# Reading a minibinder interface on ribosome-binding factor A

The surface covered on ribosome-binding factor A, from a Clostridia bacterium, ran from the target's C-terminal helix and tail across neighbouring strands to an earlier helix. The binder was a helical protein of 91 residues. All structures and binding outcomes here were predicted by computer, and none was measured.

Target sequence: MPNIDRVNSELQKHISEIIMHELRDPRLCGILTVIEVRTTNDLSYARVHVSYYGDEDKRKAVFDALKSSVNYIRRLLKTRVLLRNIPTLQIVEDTSAEYSVRISKIIDEATKNLKDDENI

Starting binder: SEIERSIAYLQREVEKLLRQSRDIEKHHPRYRRVAKLLIDALNLLRNVLEQLRRNKDFSPKFSRDTLKNVAGKVDAIRKLVEETQRLIAAQ

In silico complex, binder last:
Amino acid sequence: MPNIDRVNSELQKHISEIIMHELRDPRLCGILTVIEVRTTNDLSYARVHVSYYGDEDKRKAVFDALKSSVNYIRRLLKTRVLLRNIPTLQIVEDTSAEYSVRISKIIDEATKNLKDDENI
Amino acid sequence: SEIERSIAYLQREVEKLLRQSRDIEKHHPRYRRVAKLLIDALNLLRNVLEQLRRNKDFSPKFSRDTLKNVAGKVDAIRKLVEETQRLIAAQ
């Protein structure tokens, strides 16, 4: 049985590479970061959480382009990952955080954890 | 160019910090959660830097602003790695 965490990690890696190198839709701009992939245990569906950093007026068009590309991305995944089934992809816009905000939250959490360990 | 040099510099710093954070994760169980968080942040920064390196359509201003932001995050993570290493040495 595939370890779902490893599946999510492999999909995150390959989807990030496909978005970076294989999509040519002119609406794509800015920095697109695949933050997380959440795949169902039966490998039927994967939610692909993407953050966007760039011109806010272009956000909608960027995500429309990504969403229109999901079948192409899935086709490429079939040749790049060794899974029994390549899940159907759903692009989920991460409206709560740019990559920068996400990284700042991680840094804050690491700082808190370090302070807790220091106060033993 | 200056932008390309900055990208290359920050990519080297991210890889160095990844090696250090993975070492902490492997050898110092007390700080494993901190190390895992730093690795996650560094992997996101690595991806942003690679996008800047590969995509030549970004304006110089956008690239410089993004690199300034990335540099700040790298510096914050470096300080956390260094502090963690100091605490390890004090054990």

In the starting model, the binder's second and third helices lay along the target's C-terminal helix, against Ile103, Ile106, Ile107 and Leu114. Further along, the binder met the target's Ile31 and Tyr53 on the strands, then Met20 and His21. Each design was made from the running best, initially the starting binder, and compared with it.

## The C-terminal helix and the edges of the site

The modelled complex suggested that L38V did not change binding. Leucine and valine in the binder's second helix both only grazed the target's Ala110, while binder Leu80 gained contact with that alanine. A smaller hydrophobic side chain seemed adequate here, but the replacement was not kept.

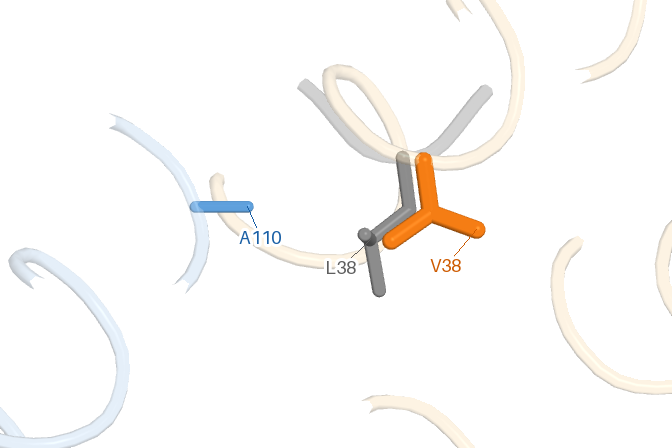
L38V beside target Ala110, with the old side chain gray, the new one orange and target residues blue. The close-ups each come from a single predicted structure, whose polar contacts are dashed; some don't hold up in repeat predictions, and the text doesn't count them.

The variant with R33S, V48I and V70I was predicted to be an equally effective binder. Serine gave up Arg33's salt bridge to the target's Glu109 and its hydrogen bond to Asn113. Ile48 rested on the target's Ile31 and Tyr99 as valine had, and position 70 lost a faint contact with Tyr99. The salt bridge looked dispensable in this combination, and the running best stood.

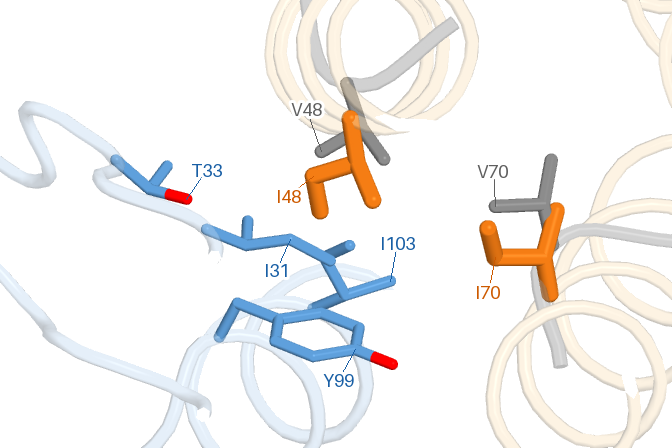
V48I and V70I with target Ile31, Thr33, Tyr99 and Ile103.

In this model, L37N, R54H and L80S appeared to leave the binder no better or worse at binding. Leu37 had lain against the target's Ile106, Glu109 and Ala110, Arg54 against Met20 and His21, and Leu80 against Thr111. All three new side chains made only glancing contact, and binder Arg33 and Asn69 lost polar links too. The contacts did not explain why so much loss was tolerated. None of these replacements was retained.

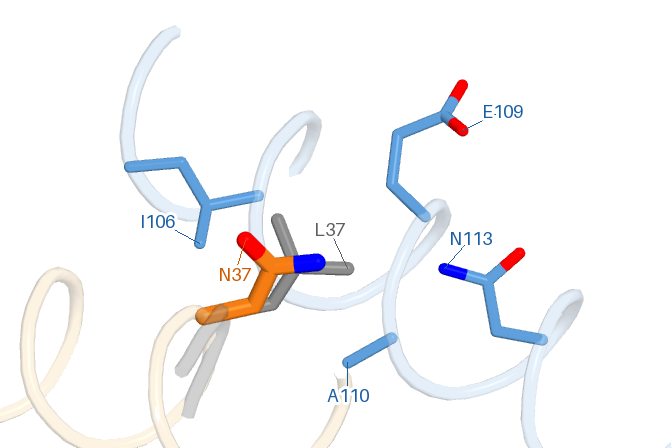
L37N with target Ile106, Glu109, Ala110 and Asn113.

With E25A, binding was expected to stay level with the running best. Neither glutamate nor alanine at this position in the binder's first helix made steady contact with the target, so the lost charge probably mattered little. Glu25 stayed.

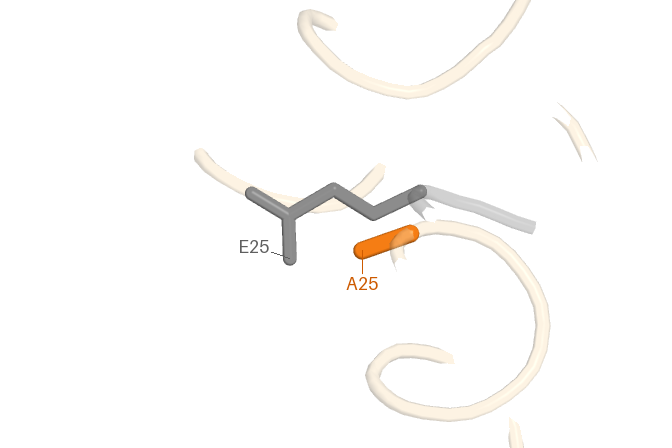
E25A, with no target residue near enough to draw.

## The strand surface and the adjoining helix face

L45I, Q51L and L87Q together had a neutral predicted influence on binding. Ile45 still met the target's Ile103, and Gln87 still met Leu114 and Glu118. Leu51 kept contact with the target's Ile31 but could not make glutamine's hydrogen bond to the Leu32 backbone. The binder also shifted: its Glu50 and Arg54 let go of the target's Met20 and His21 patch, while its Leu44 gained Tyr99 and Arg102. Those gains may have offset the losses. The set was not adopted.

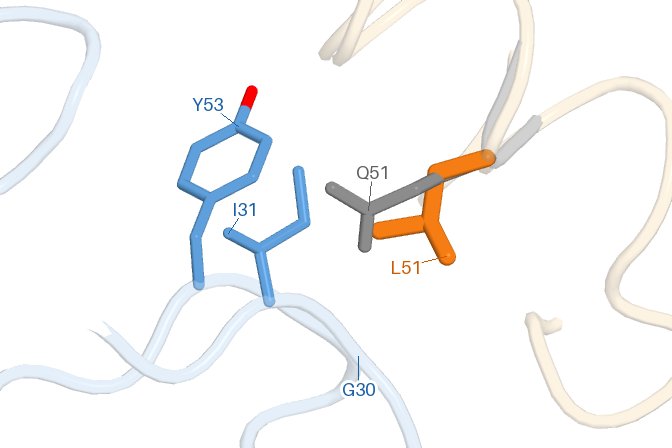
Q51L, with the old binder laid onto the new pose, near target Gly30, Ile31 and Tyr53.

For T66V, the predicted verdict on binding was favorable. Threonine in the binder's third helix had only brushed the target's Tyr53 and Tyr99, whereas valine settled against Tyr53. The two side chains are nearly the same shape, but valine has a methyl in place of the hydroxyl, which probably suited the aromatic neighbour better. This design became the running best.

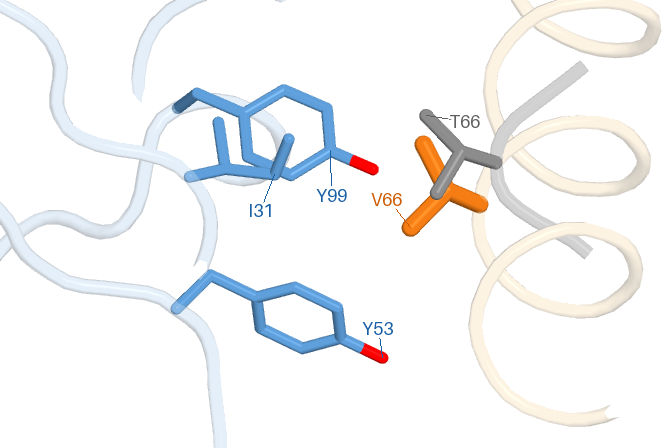
T66V with target Ile31, Tyr53 and Tyr99.

The modelled complex suggested that S6E, D40R and K73H together tightened binding greatly. Position 6, in the binder's first helix, had no steady target contact before or after. Asp40, in the second helix, had hardly reached the target's Ile106; arginine lay against it and formed a salt bridge with Glu36, plausibly helped by its length and reversed charge.

In the third helix, Lys73 had hydrogen-bonded to the target's Ser104. His73 bonded instead to Ser100, including its backbone, while contacting Ile103, Ser104 and Ile107. A ring with polar nitrogens may suit that mix of serines and isoleucines. No replacement could be credited alone, and all three were carried into the new running best.

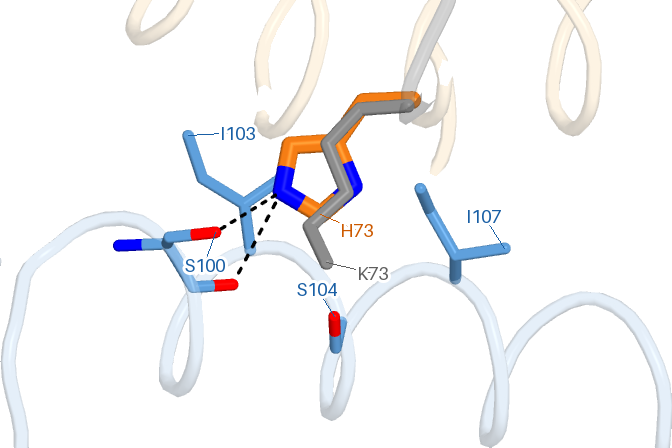
K73H with target Ser100, Ile103, Ser104 and Ile107.

As a variant of the running best, the design with L44Q, D65T and V66I was predicted to be a much weaker binder. Gln44 still touched the target's Ile103, but put a polar amide against a hydrophobic surface. Position 65 remained marginal to the target's Tyr53, and the larger Ile66 reached Tyr99 as well as Tyr53. Binder Arg54 lost its Met20 contact and His21 hydrogen bond, and His73 traded a bond to Ser100 for one to Ser104. Either polarity at 44 or crowding at 66 could have contributed, and the set was dropped.

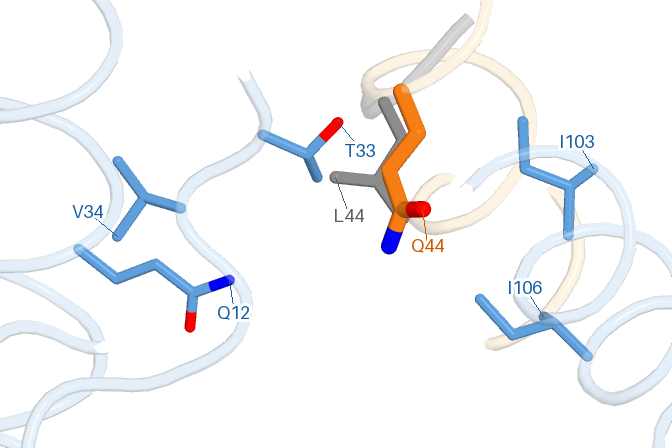
L44Q with target Gln12, Thr33, Val34, Ile103 and Ile106.

## The outer face and the two flanks of the second helix

In this model, K16R appeared to make the binder neither better nor worse at binding. The replacement preserved a positive charge on the first helix, where neither side chain engaged the target steadily. It was not kept.

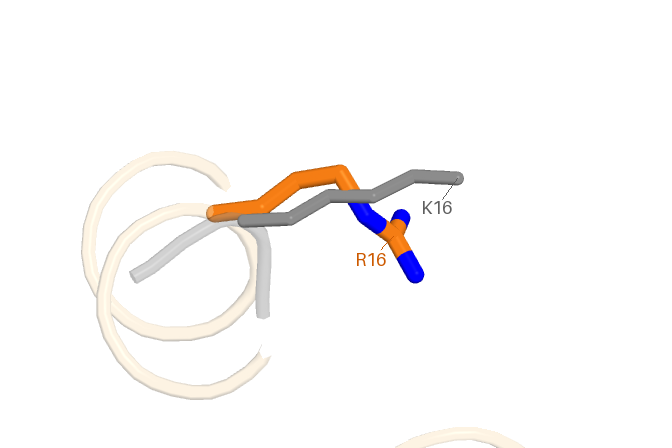
K16R, with no target residue close enough to show.

With N47A, binding was expected to decrease relative to the running best. Asn47, in the binder's second helix, had lightly touched the target's Ser16, Met20 and Leu32. Alanine made firmer contact with Met20, but binder Arg54 lost its own contact with that methionine. Asparagine may have suited this partly polar edge better than its light contacts implied, and it was retained.

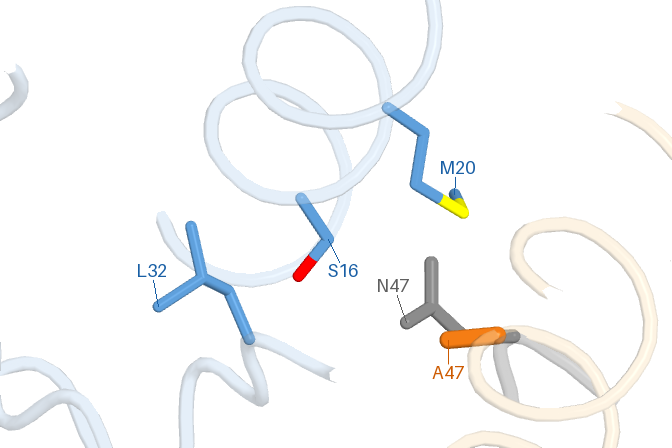
N47A with target Ser16, Met20 and Leu32.

I77M, in the binder's third helix, was predicted to disfavor binding. Methionine met the target's Ile107 as isoleucine had, but the surroundings changed. Binder His73 exchanged a hydrogen bond to the target's Ser100 for one to Ser104, and Leu38 lost contact with Ala110. The longer, more flexible side chain may have unsettled the fit between the helices, so Ile77 stayed.

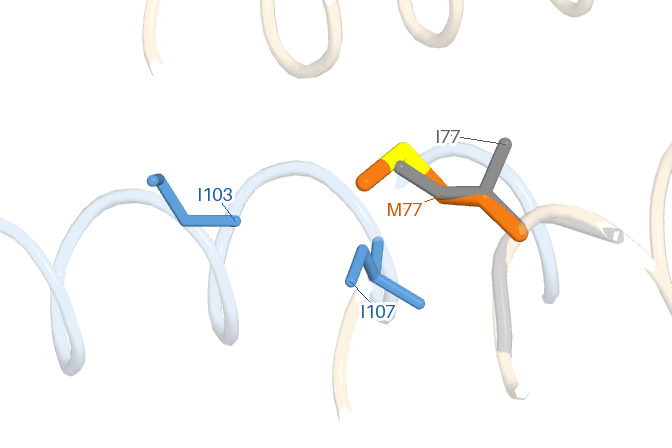
I77M with target Ile103 and Ile107.

For Q51L alone, the predicted verdict was strongly unfavorable. Gln51 had contacted the target's Met20 and Ile31 and hydrogen-bonded to the backbone of Leu32. Leucine kept only Ile31, while binder Arg54 lost Met20 and Phe58 lost Ile31. The amide probably helped hold this end of the binder in place. The same replacement had been tolerated earlier, but on a different background, with other replacements and a shifted pose, so its cost seemed to depend on context. Gln51 remained.

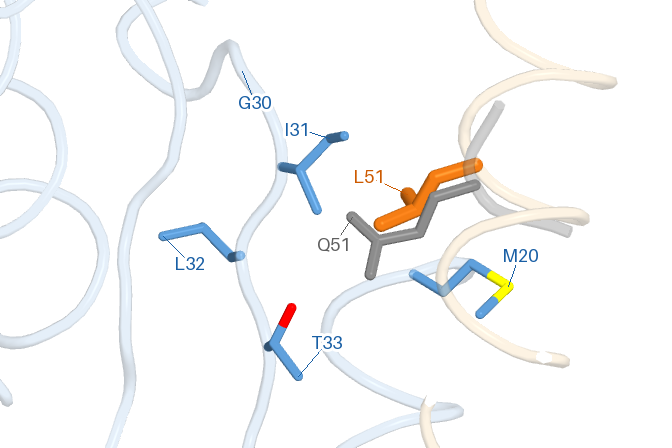
Q51L with target Met20, Gly30, Ile31, Leu32 and Thr33.

## From the tail back along the C-terminal helix

The modelled complex suggested that R30S, L37Y and V48F loosened binding sharply. Serine in the binder's loop lost Arg30's hydrogen bonds to the backbone of the target's Asp117 and Ile120. Tyr37 added the target's Asn113 to leucine's contacts, and Phe48 added Tyr53 to valine's. Binder His73 lost its bond to the Ser100 backbone, although Asn69 gained one to that serine. The larger rings may have pushed the helices out of position despite touching more residues. The design was set aside.

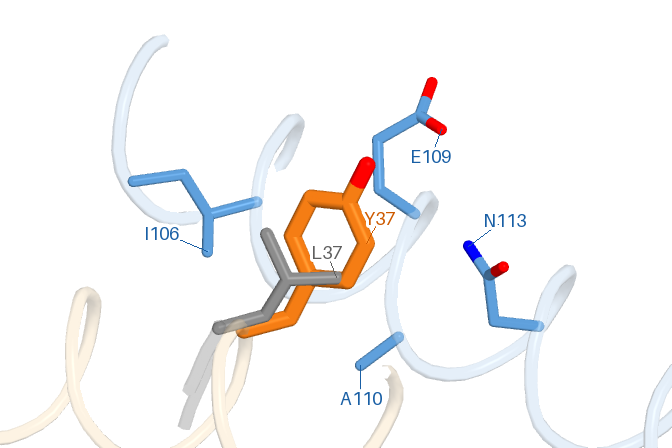
L37Y with target Ile106, Glu109, Ala110 and Asn113.

The variant carrying A41F, L45F and H73F was predicted to be a far weaker binder. Phe41 reached the target's Ile103 as well as Ile106, and Phe45 stayed on Ile103. Phe73 met Tyr99 and Ile103 but lacked histidine's hydrogen bonds to Ser100. Contacts rearranged along the binder's second helix, with Val34 leaving the target's Leu114 and Leu37 leaving Ala110. Crowding around Ile103 and the lost bonds were both plausible causes, and the running best was unchanged.

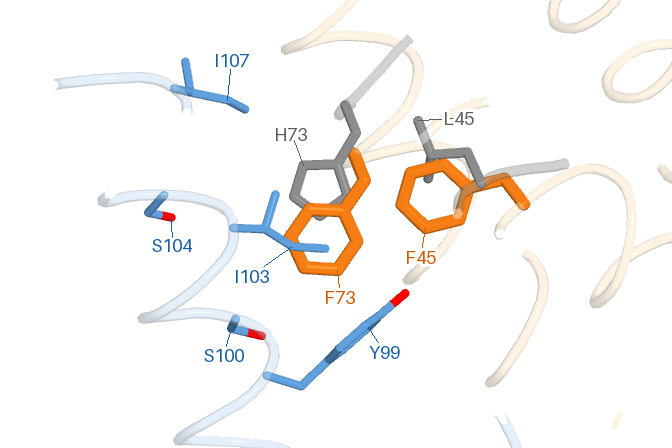
H73F and L45F with target Tyr99, Ser100, Ile103, Ser104 and Ile107.

In this model, R30K appeared to leave the binder about as good at binding as before. Lysine kept the charge but only skimmed the target's Asp117 and Ile120, without arginine's backbone hydrogen bonds. Those bonds to the tail therefore seemed to contribute little. Arg30 was left in place.

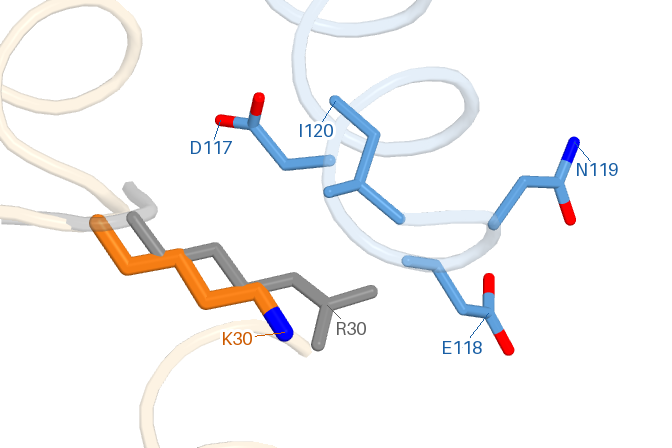
R30K with target Asp117, Glu118, Asn119 and Ile120.

With Y31Q, L45K and N47D, binding was expected to fall steeply relative to the running best. Glutamine in the binder's loop gave up tyrosine's contact with the target's Leu114. Lys45 hydrogen-bonded to the target's Tyr99 instead of covering Ile103, and Asp47 brought a charge against Met20. Binder Leu38 and Ala41 also lost contact with the target's Ala110 and Ile106, and Arg30 lost its bond to Asp117. Trading hydrophobic cover for polar groups was a likely cause, though the replacements could not be separated. None was kept.

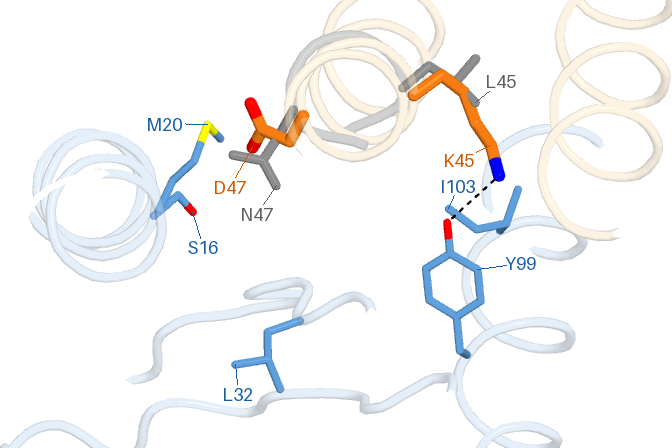
N47D and L45K with target Ser16, Met20, Leu32, Tyr99 and Ile103.

## The interface as a whole

The best design overall carried S6E, D40R, T66V and K73H. It was predicted to bind far better than the starting binder, and its interface was modelled with confidence.

Final binder: SEIEREIAYLQREVEKLLRQSRDIEKHHPRYRRVAKLLIRALNLLRNVLEQLRRNKDFSPKFSRDVLKNVAGHVDAIRKLVEETQRLIAAQ

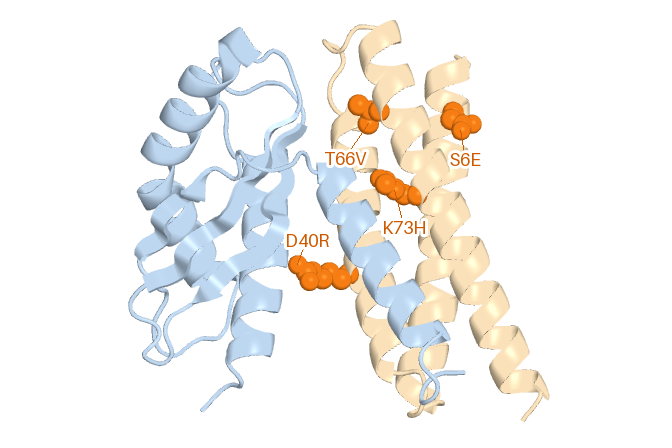
The final complex, with the target pale blue, the binder pale orange and side chains that differ from the start shown as orange spheres.

The predictions favored compact hydrophobic cover of the target's C-terminal helix: binder Ala41 on Ile106, Leu44 and Leu45 on Ile103, and Ile77 on Ile107. On the strand side they favored valine at binder position 66 against Tyr53, a preference isolated by a single replacement, with a modest aliphatic side chain at 48 against Ile31.

The favored polar residues were binder Gln51, bonded to the target's Leu32 backbone, and Asn47 beside Met20. Arg40 facing Glu36 and His73 facing Ser100 were supported as part of a group. The tested first-helix positions, binder Arg33's salt bridge and Arg30's bonds to the tail appeared to matter less.

On the final background, the predictions argued against leucine at binder position 51, alanine at 47 and methionine at 77. They also disfavored combinations that put large aromatic rings at 37, 41, 45, 48 or 73, or polar side chains at 44 or 45. Overall, they favored close-fitting hydrophobic side chains on the target's isoleucines, with polar groups where a backbone, serine or glutamate offered a partner.